# Side-chain replacements in a minibinder against bacterial NADH dehydrogenase

The target is a bacterial NADH dehydrogenase, possibly a single domain of it.

Target sequence: MDKVLNKILEEHRREKGNLILLLQRIQETYGFISRENVQWFSDRLDVPASRFFGVITFYPKFRMKPSGKNTLTVCCGAACHIKGAQQLLYASHEALGLAKGEDTTEDLKFTVEKATCIGACNIAPVVILNKQVHGAMDPEKVTKLLTGFAKEDEFIGY

Starting binder sequence: SREELEKKLKMFIEELEVTEKQLGNAKFFREELKKMYENGQISKKEFLIEKSKRRIQLEKEIAAQRILIAQLEKELQ

Here is the predicted structure of the unmutated complex.
Amino acid sequence: MDKVLNKILEEHRREKGNLILLLQRIQETYGFISRENVQWFSDRLDVPASRFFGVITFYPKFRMKPSGKNTLTVCCGAACHIKGAQQLLYASHEALGLAKGEDTTEDLKFTVEKATCIGACNIAPVVILNKQVHGAMDPEKVTKLLTGFAKEDEFIGY
Amino acid sequence: SREELEKKLKMFIEELEVTEKQLGNAKFFREELKKMYENGQISKKEFLIEKSKRRIQLEKEIAAQRILIAQLEKELQ
């Protein structure tokens, strides 16, 4: 652990580093940016941890928790009418039992994310489960989609 | 039911607060993005696009969230 982090630290210092590149390297190495990683670099770079968290929470590519095995993407573009998309997000959170403010199930099976317009407005509202597009969605349909998929994985244990 | 609408309204208000906090962090991202541009790690075109892209996205999301919250509040009356 420390040997890998020290290599990242050396690269950061050599390149007159910036936090965006540093955070990208951490995430490429570990798949996400842990609070422990932030504190480790905060201490050694003499940069307040709050500065790291400000950049992380603002930039959507950075994650502080592992991503789920499966991703449900809800189209939230203006052409898809945010009102319908918010109801799909709510239904998805309820179907997956997500805690307030979380986007990923505790068993790491699902992550729910938002996307801007994906160009399929004629079949809106749209969700994408992994890479499969599902149009004309409503809360009941998204709940059945997620519940049916989760049951199949439960049988296998993954 | 009325209880379900109230839960939904609370959830959306809390989501709005999270989104507003994210927007408040735009300055920290912008400062770090500027360093990337000054170090030659991104082009001027990339810098100008990325400087505002996430902020505008968050502003649009906030506007939509406020409209939805107002509609839910009206339904509860």

All structures and binding outcomes here are computed predictions, not measurements.

1. The variant F28W/E32R ranks far lower than the starting binder, which remains the running best. In the starting design, binder F28 rests against target R51, while binder E32 forms a salt bridge with that arginine, hydrogen bonds to the backbone of target L19 and touches L19 and I20. The variant cannot be placed reliably on the target. Arginine at 32 would exchange attraction to R51 for repulsion, a plausible cause, although the bulkier W28 may contribute.

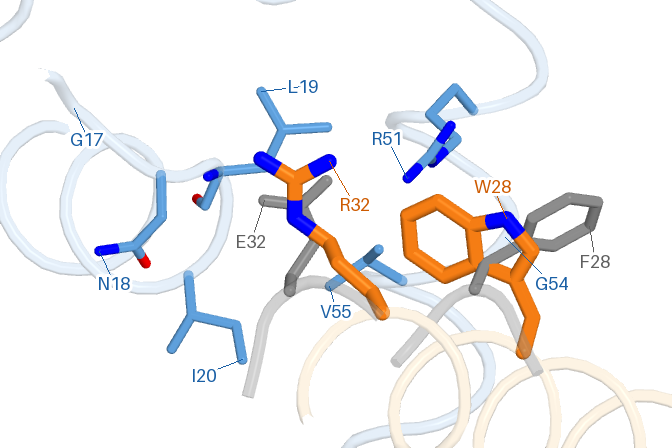
E32R and F28W on the earlier design's pose, near target L19, I20 and R51, with old side chains gray, new ones orange and target residues blue. Dashes in these pictures mark polar contacts in a single prediction; the text counts only contacts that most of the models share.

2. K8Y/R55W/E61K comes out far behind in the prediction and is dropped. Binder K8 originally lies against target Y90, binder R55 only grazes target F58, and binder E61 pairs with target K114. No dependable binding mode emerges for the variant. Lysine at 61 would face another positive charge, but its effect cannot be separated from those of the new aromatic residues.

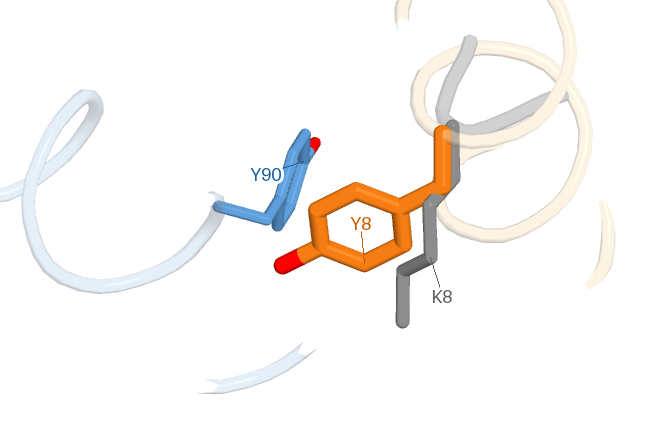
K8Y on the earlier design's pose, beside target Y90.

3. With E31I/Q57E, predicted affinity is essentially unchanged, so the starting design stays. Binder I31 gives up the glutamate's salt bridge and only brushes target R51, while E57 touches target T116 as the glutamine did. Binder F12 also loses contact with target Y90. The salt bridge from position 31 seems dispensable, unless the other replacement compensates for it.

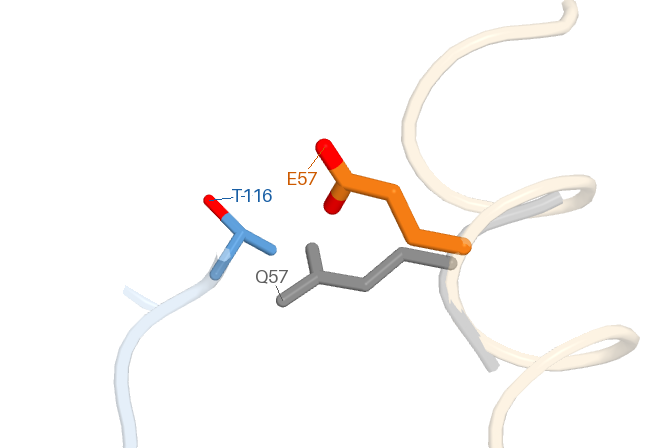
Q57E beside target T116.

4. K8L/F12W is predicted to bind more tightly and becomes the running best. Binder position 8 moves from target Y90 to H81, and position 12 from target Q86 and Y90 to A78 and H81. Binder M11 now meets target Q86, and binder E61 trades its salt bridge with K114 for contact with target G77 and a hydrogen bond to the backbone of A78. Binder E14 and Q22 lose their links to target K100 and T57. Added nonpolar surface may outweigh these losses, though neither replacement can be credited alone.

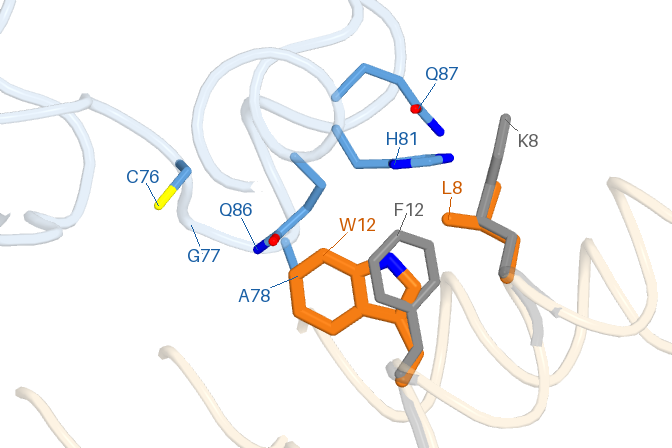
F12W and K8L near target A78, H81 and Q86, with the old binder laid onto the new pose.

5. M11F/E14D ranks higher and is carried forward. Where binder M11 touched target Q86, F11 lies against target L89, Y90 and H93, a helical patch well suited to a flat, hydrophobic ring. Binder D14 reaches target K100, whereas E14 had no lasting partner. Binder L8 and W12 leave the H81 area for target Y90 and L89, respectively, and the salt bridge from binder E61 to target K114 returns. The ring is an appealing explanation, but the gain belongs to the pair.

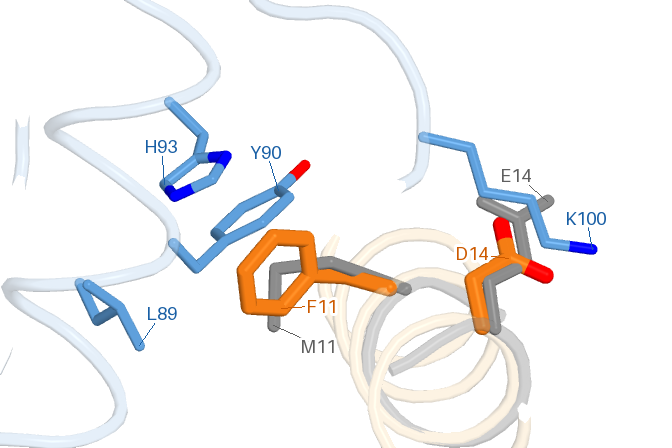
M11F and E14D near target L89, Y90, H93 and K100, with the old binder laid onto the new pose.

6. Predicted affinity is much lower for N25R/L58W/E61Q, and the running best stands. Binder N25 had fitted against target G54 and hydrogen bonded to T57, binder L58 had leaned on target F58, and binder E61 had paired with target K114. The variant's position on the target is uncertain. Arginine and tryptophan may crowd sites that held smaller residues, while glutamine lacks the charge for a salt bridge.

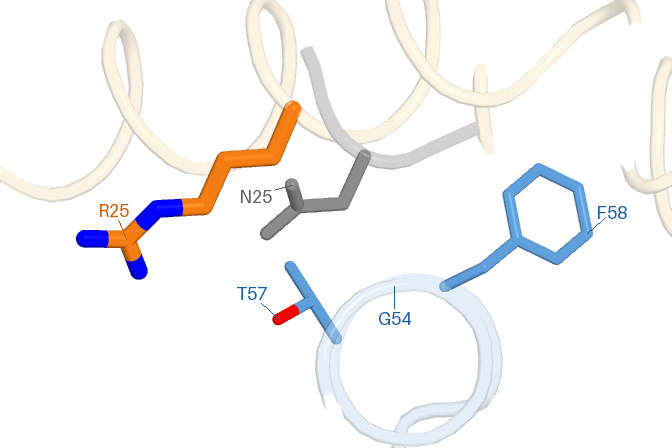
N25R near target G54, T57 and F58.

7. L8A/F29M/R54A is predicted to bind far more weakly and is set aside. In the running best, binder L8 touches target Y90, and binder F29 sits among target I20, F58 and Y59. Binder R54 lies along target F58 and P60 and hydrogen bonds to the F58 backbone. The variant finds no convincing placement. The alanines remove most of their side chains and methionine removes a ring, so lost packing is a likely cause.

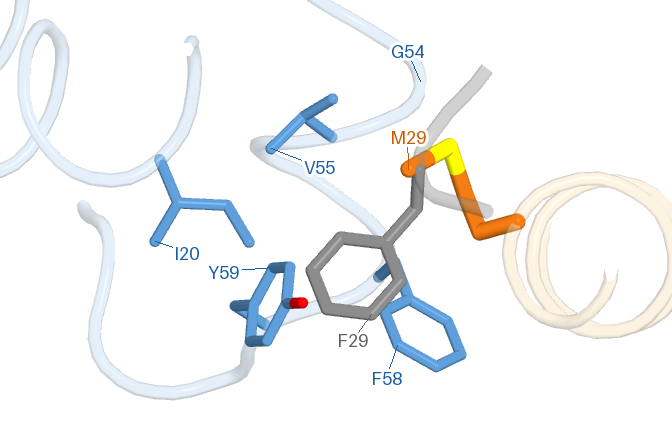
F29M among target I20, F58 and Y59.

8. K21E/K27P comes out ahead in the prediction and becomes the running best. Neither binder position makes a persistent contact with the target before or after replacement, although binder V18 newly touches target K100. The contacts do not explain the gain. Proline usually disturbs a helix, so its acceptance within the binder's first helix should not be taken as a general rule.

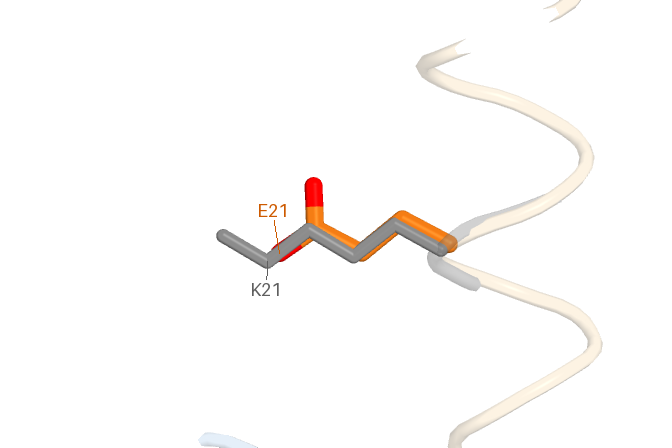
K21E, with no target residue close enough to be drawn.

9. F11M/E50V ranks much lower and is not kept. Binder F11 had covered target L89, Y90 and H93, whereas binder E50 had no regular partner on the target. No reliable complex is predicted for the variant. Methionine, though present at 11 in the starting design, may cover this patch less well than the ring. Valine, a poor helix former, could also unsettle the binder's second helix.

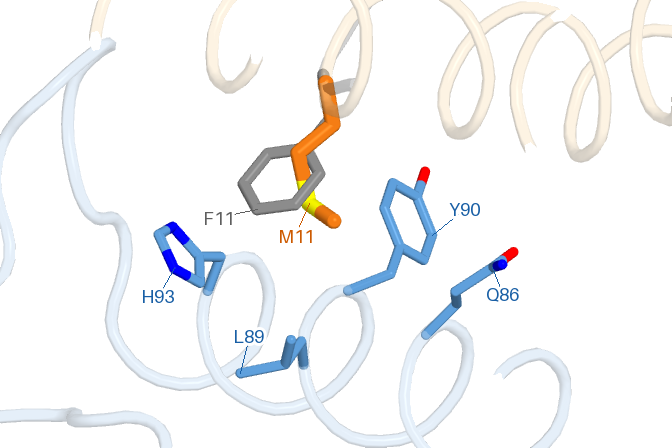
F11M near target Q86, L89, Y90 and H93.

10. For E17R/F29L/L58M, predicted affinity falls sharply, leaving the running best in place. Binder E17 had formed a salt bridge with target K100, binder F29 had contacted target I20, F58 and Y59, and binder L58 had touched target F58. The variant has no well-defined binding mode. Charge reversal beside K100 is one possible cause. Another is that leucine at 29, like methionine earlier, cannot reproduce a ring's fit among aromatic neighbors.

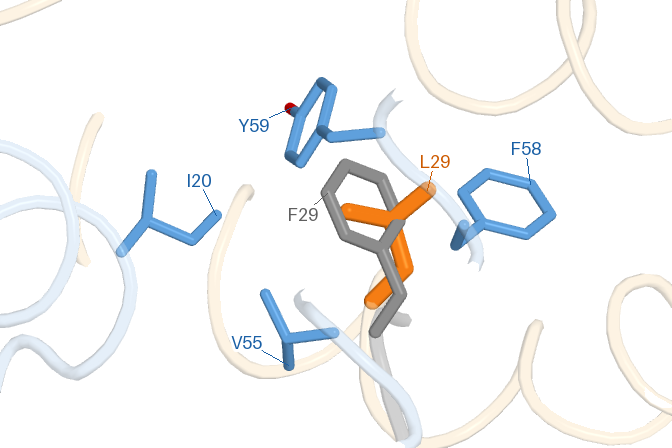
F29L among target I20, F58 and Y59.

11. F11S/K35Y/L58V falls far behind in the prediction and is discarded. Small, polar serine replaces the binder ring that met target L89, Y90 and H93. Tyrosine replaces a lysine that touched target N18 and lay near the like-charged R51, and valine shortens the side chain facing target F58. The variant cannot be positioned with confidence. Any relief of repulsion at 35 is apparently outweighed, perhaps by poorer hydrophobic packing at 11 and 58.

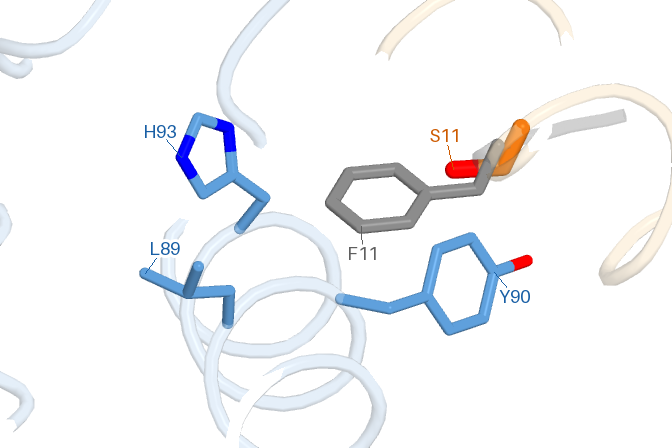
F11S near target L89, Y90 and H93.

12. N25D/L68K/E75K is predicted to bind much more weakly, and the running best is retained. Binder N25 had contacted target G54 and T57, binder L68 had rested on target Q86, and binder E75 had no stable target contact. How the variant would sit is unresolved. Aspartate keeps the size of asparagine but cannot donate a side-chain hydrogen bond, and both D25 and K68 may be costly charges to bury.

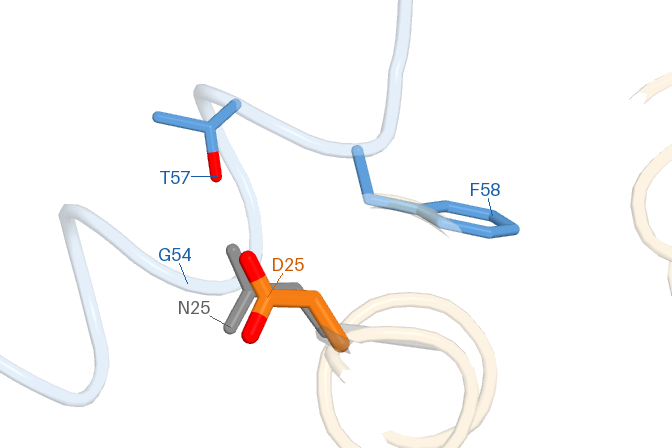
N25D on the earlier design's pose, near target G54, T57 and F58.

13. D14E/R30L/K35Q has higher predicted affinity and is adopted as the running best. Binder position 14, a glutamate again, still touches target K100, and position 30 remains without a steady partner. Binder Q35 hydrogen bonds to target N18 and removes the positive charge near target R51, which may explain part of the gain. Binder F28 adds contact with target V55, and the backbone of binder E32 bonds to N18. Binder E31 loses its salt bridge with R51, and binder Q41 its hydrogen bond to N18.

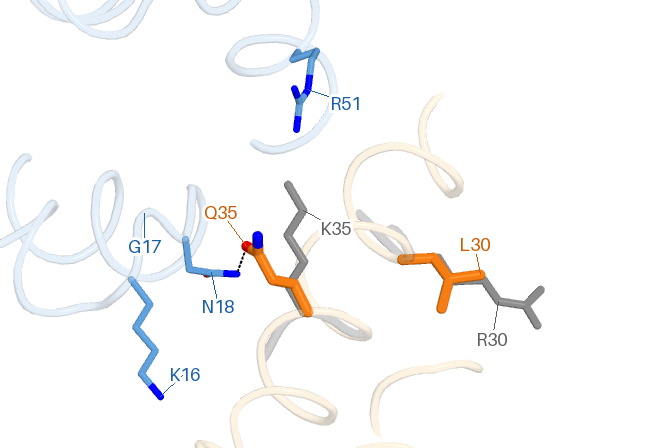
K35Q and R30L, with target K16, G17, N18 and R51.

14. L5K/L8Y/G24A ranks higher and takes over as the running best. Binder Y8 keeps the leucine's contacts with target Q87 and Y90 and adds a hydrogen bond to the Q87 backbone. Binder positions 5 and 24 make no sustained target contact, though alanine may steady the helix better than glycine. Binder N25 and Q57 gain packing against target T57 and T116, while binder E15 and A64 lose their links to target K114 and A78. Tyrosine at 8 also appeared in variant 2, whose poor showing may therefore reflect its other replacements or the different background.

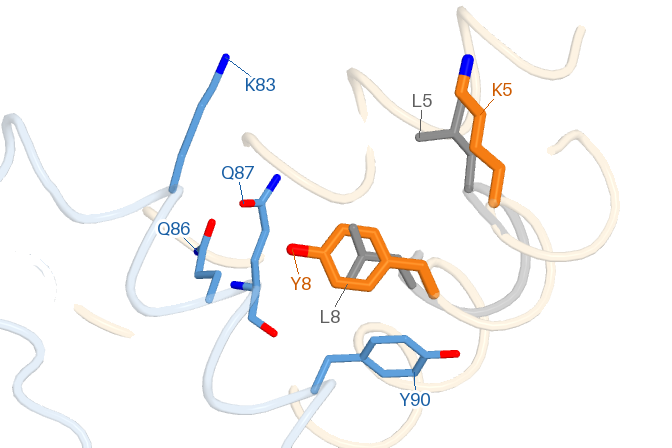
L8Y and L5K, with target K83, Q86, Q87 and Y90.

15. Y8E/F11M/E38K ranks far lower and is not carried forward. The binder shifts on the target: E8 hydrogen bonds to target H81 instead of Q87, and M11 scarcely reaches H81, having left L89, Y90 and H93. Binder W12 moves from target Q86 and L89 to A78 and H81, binder E61 meets target G77, and binder E14 loses target K100. Position 38 has no steady contact in either form. The two lost rings probably helped to hold this end of the helix against the Y90 patch.

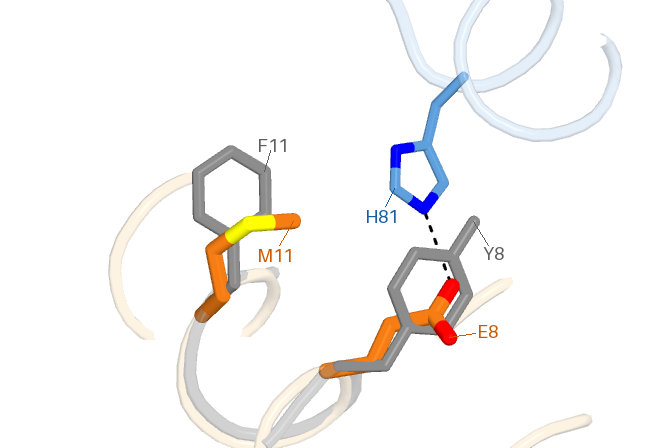
Y8E and F11M near target H81, with the old binder laid onto the new pose.

16. Predicted affinity is far lower for L33M/M36I/E61R, so the running best is unchanged. Binder M33 meets target I20 more fully than leucine did, but binder I36 keeps only target N18 and I20, losing the methionine's reach to L21. Binder R61 puts a positive charge beside target K114 in place of a salt bridge. Binder E32 loses hydrogen bonds to target N18 and L19, and binder F28 loses target V55. A new salt bridge from binder E15 to K114 does not appear to offset the repulsion and the loosening around N18.

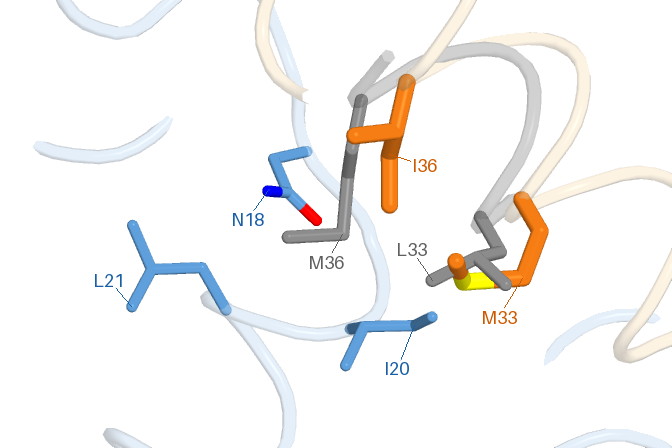
M36I and L33M near target N18, I20 and L21.

The best design overall is variant 14, which accumulates the replacements of variants 4, 5, 8, 13 and 14, with position 14 restored to glutamate. It ranks far higher than the starting binder, and its interface is predicted with confidence.

Final binder sequence: SREEKEKYLKFWIEELEVTEEQLANAPFFLEELKQMYENGQISKKEFLIEKSKRRIQLEKEIAAQRILIAQLEKELQ

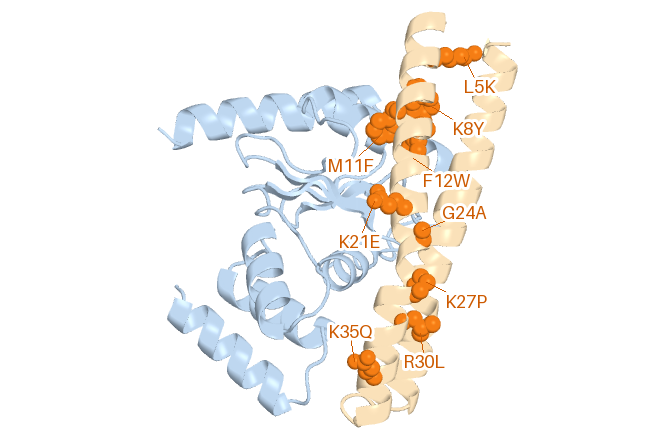
The final complex, with the target pale blue, the binder pale orange and side chains that differ from the start as orange spheres.

Because every variant combines replacements, the preferences of single positions remain inferences. The predictions favor aromatic residues at binder positions 8, 11 and 12, covering target Q86, Q87, L89, Y90 and H93, with tyrosine at 8 also supplying a hydrogen bond. Around target I20, L21, F58 and Y59, they favor hydrophobic packing from binder F29, M36 and L58, with binder F28 against target R51, G54 and V55. A small, neutral N25 suits target G54 and T57, binder R54 supplies a bond to the target F58 backbone, and binder L68 covers target Q86.

The predictions also favor acidic residues opposite the target's positive charges: binder E32 at R51, E14 and E17 at K100, and E61 at K114. A neutral glutamine at binder 35 appears preferable to lysine near R51. The changes to avoid, on this computed evidence, are positive charges at binder 17, 32 or 61, new charges at 25 or 68, loss of the rings at 8, 11 or 29, truncation of R54, and reshaping of the hydrophobic side chains at 36 and 58.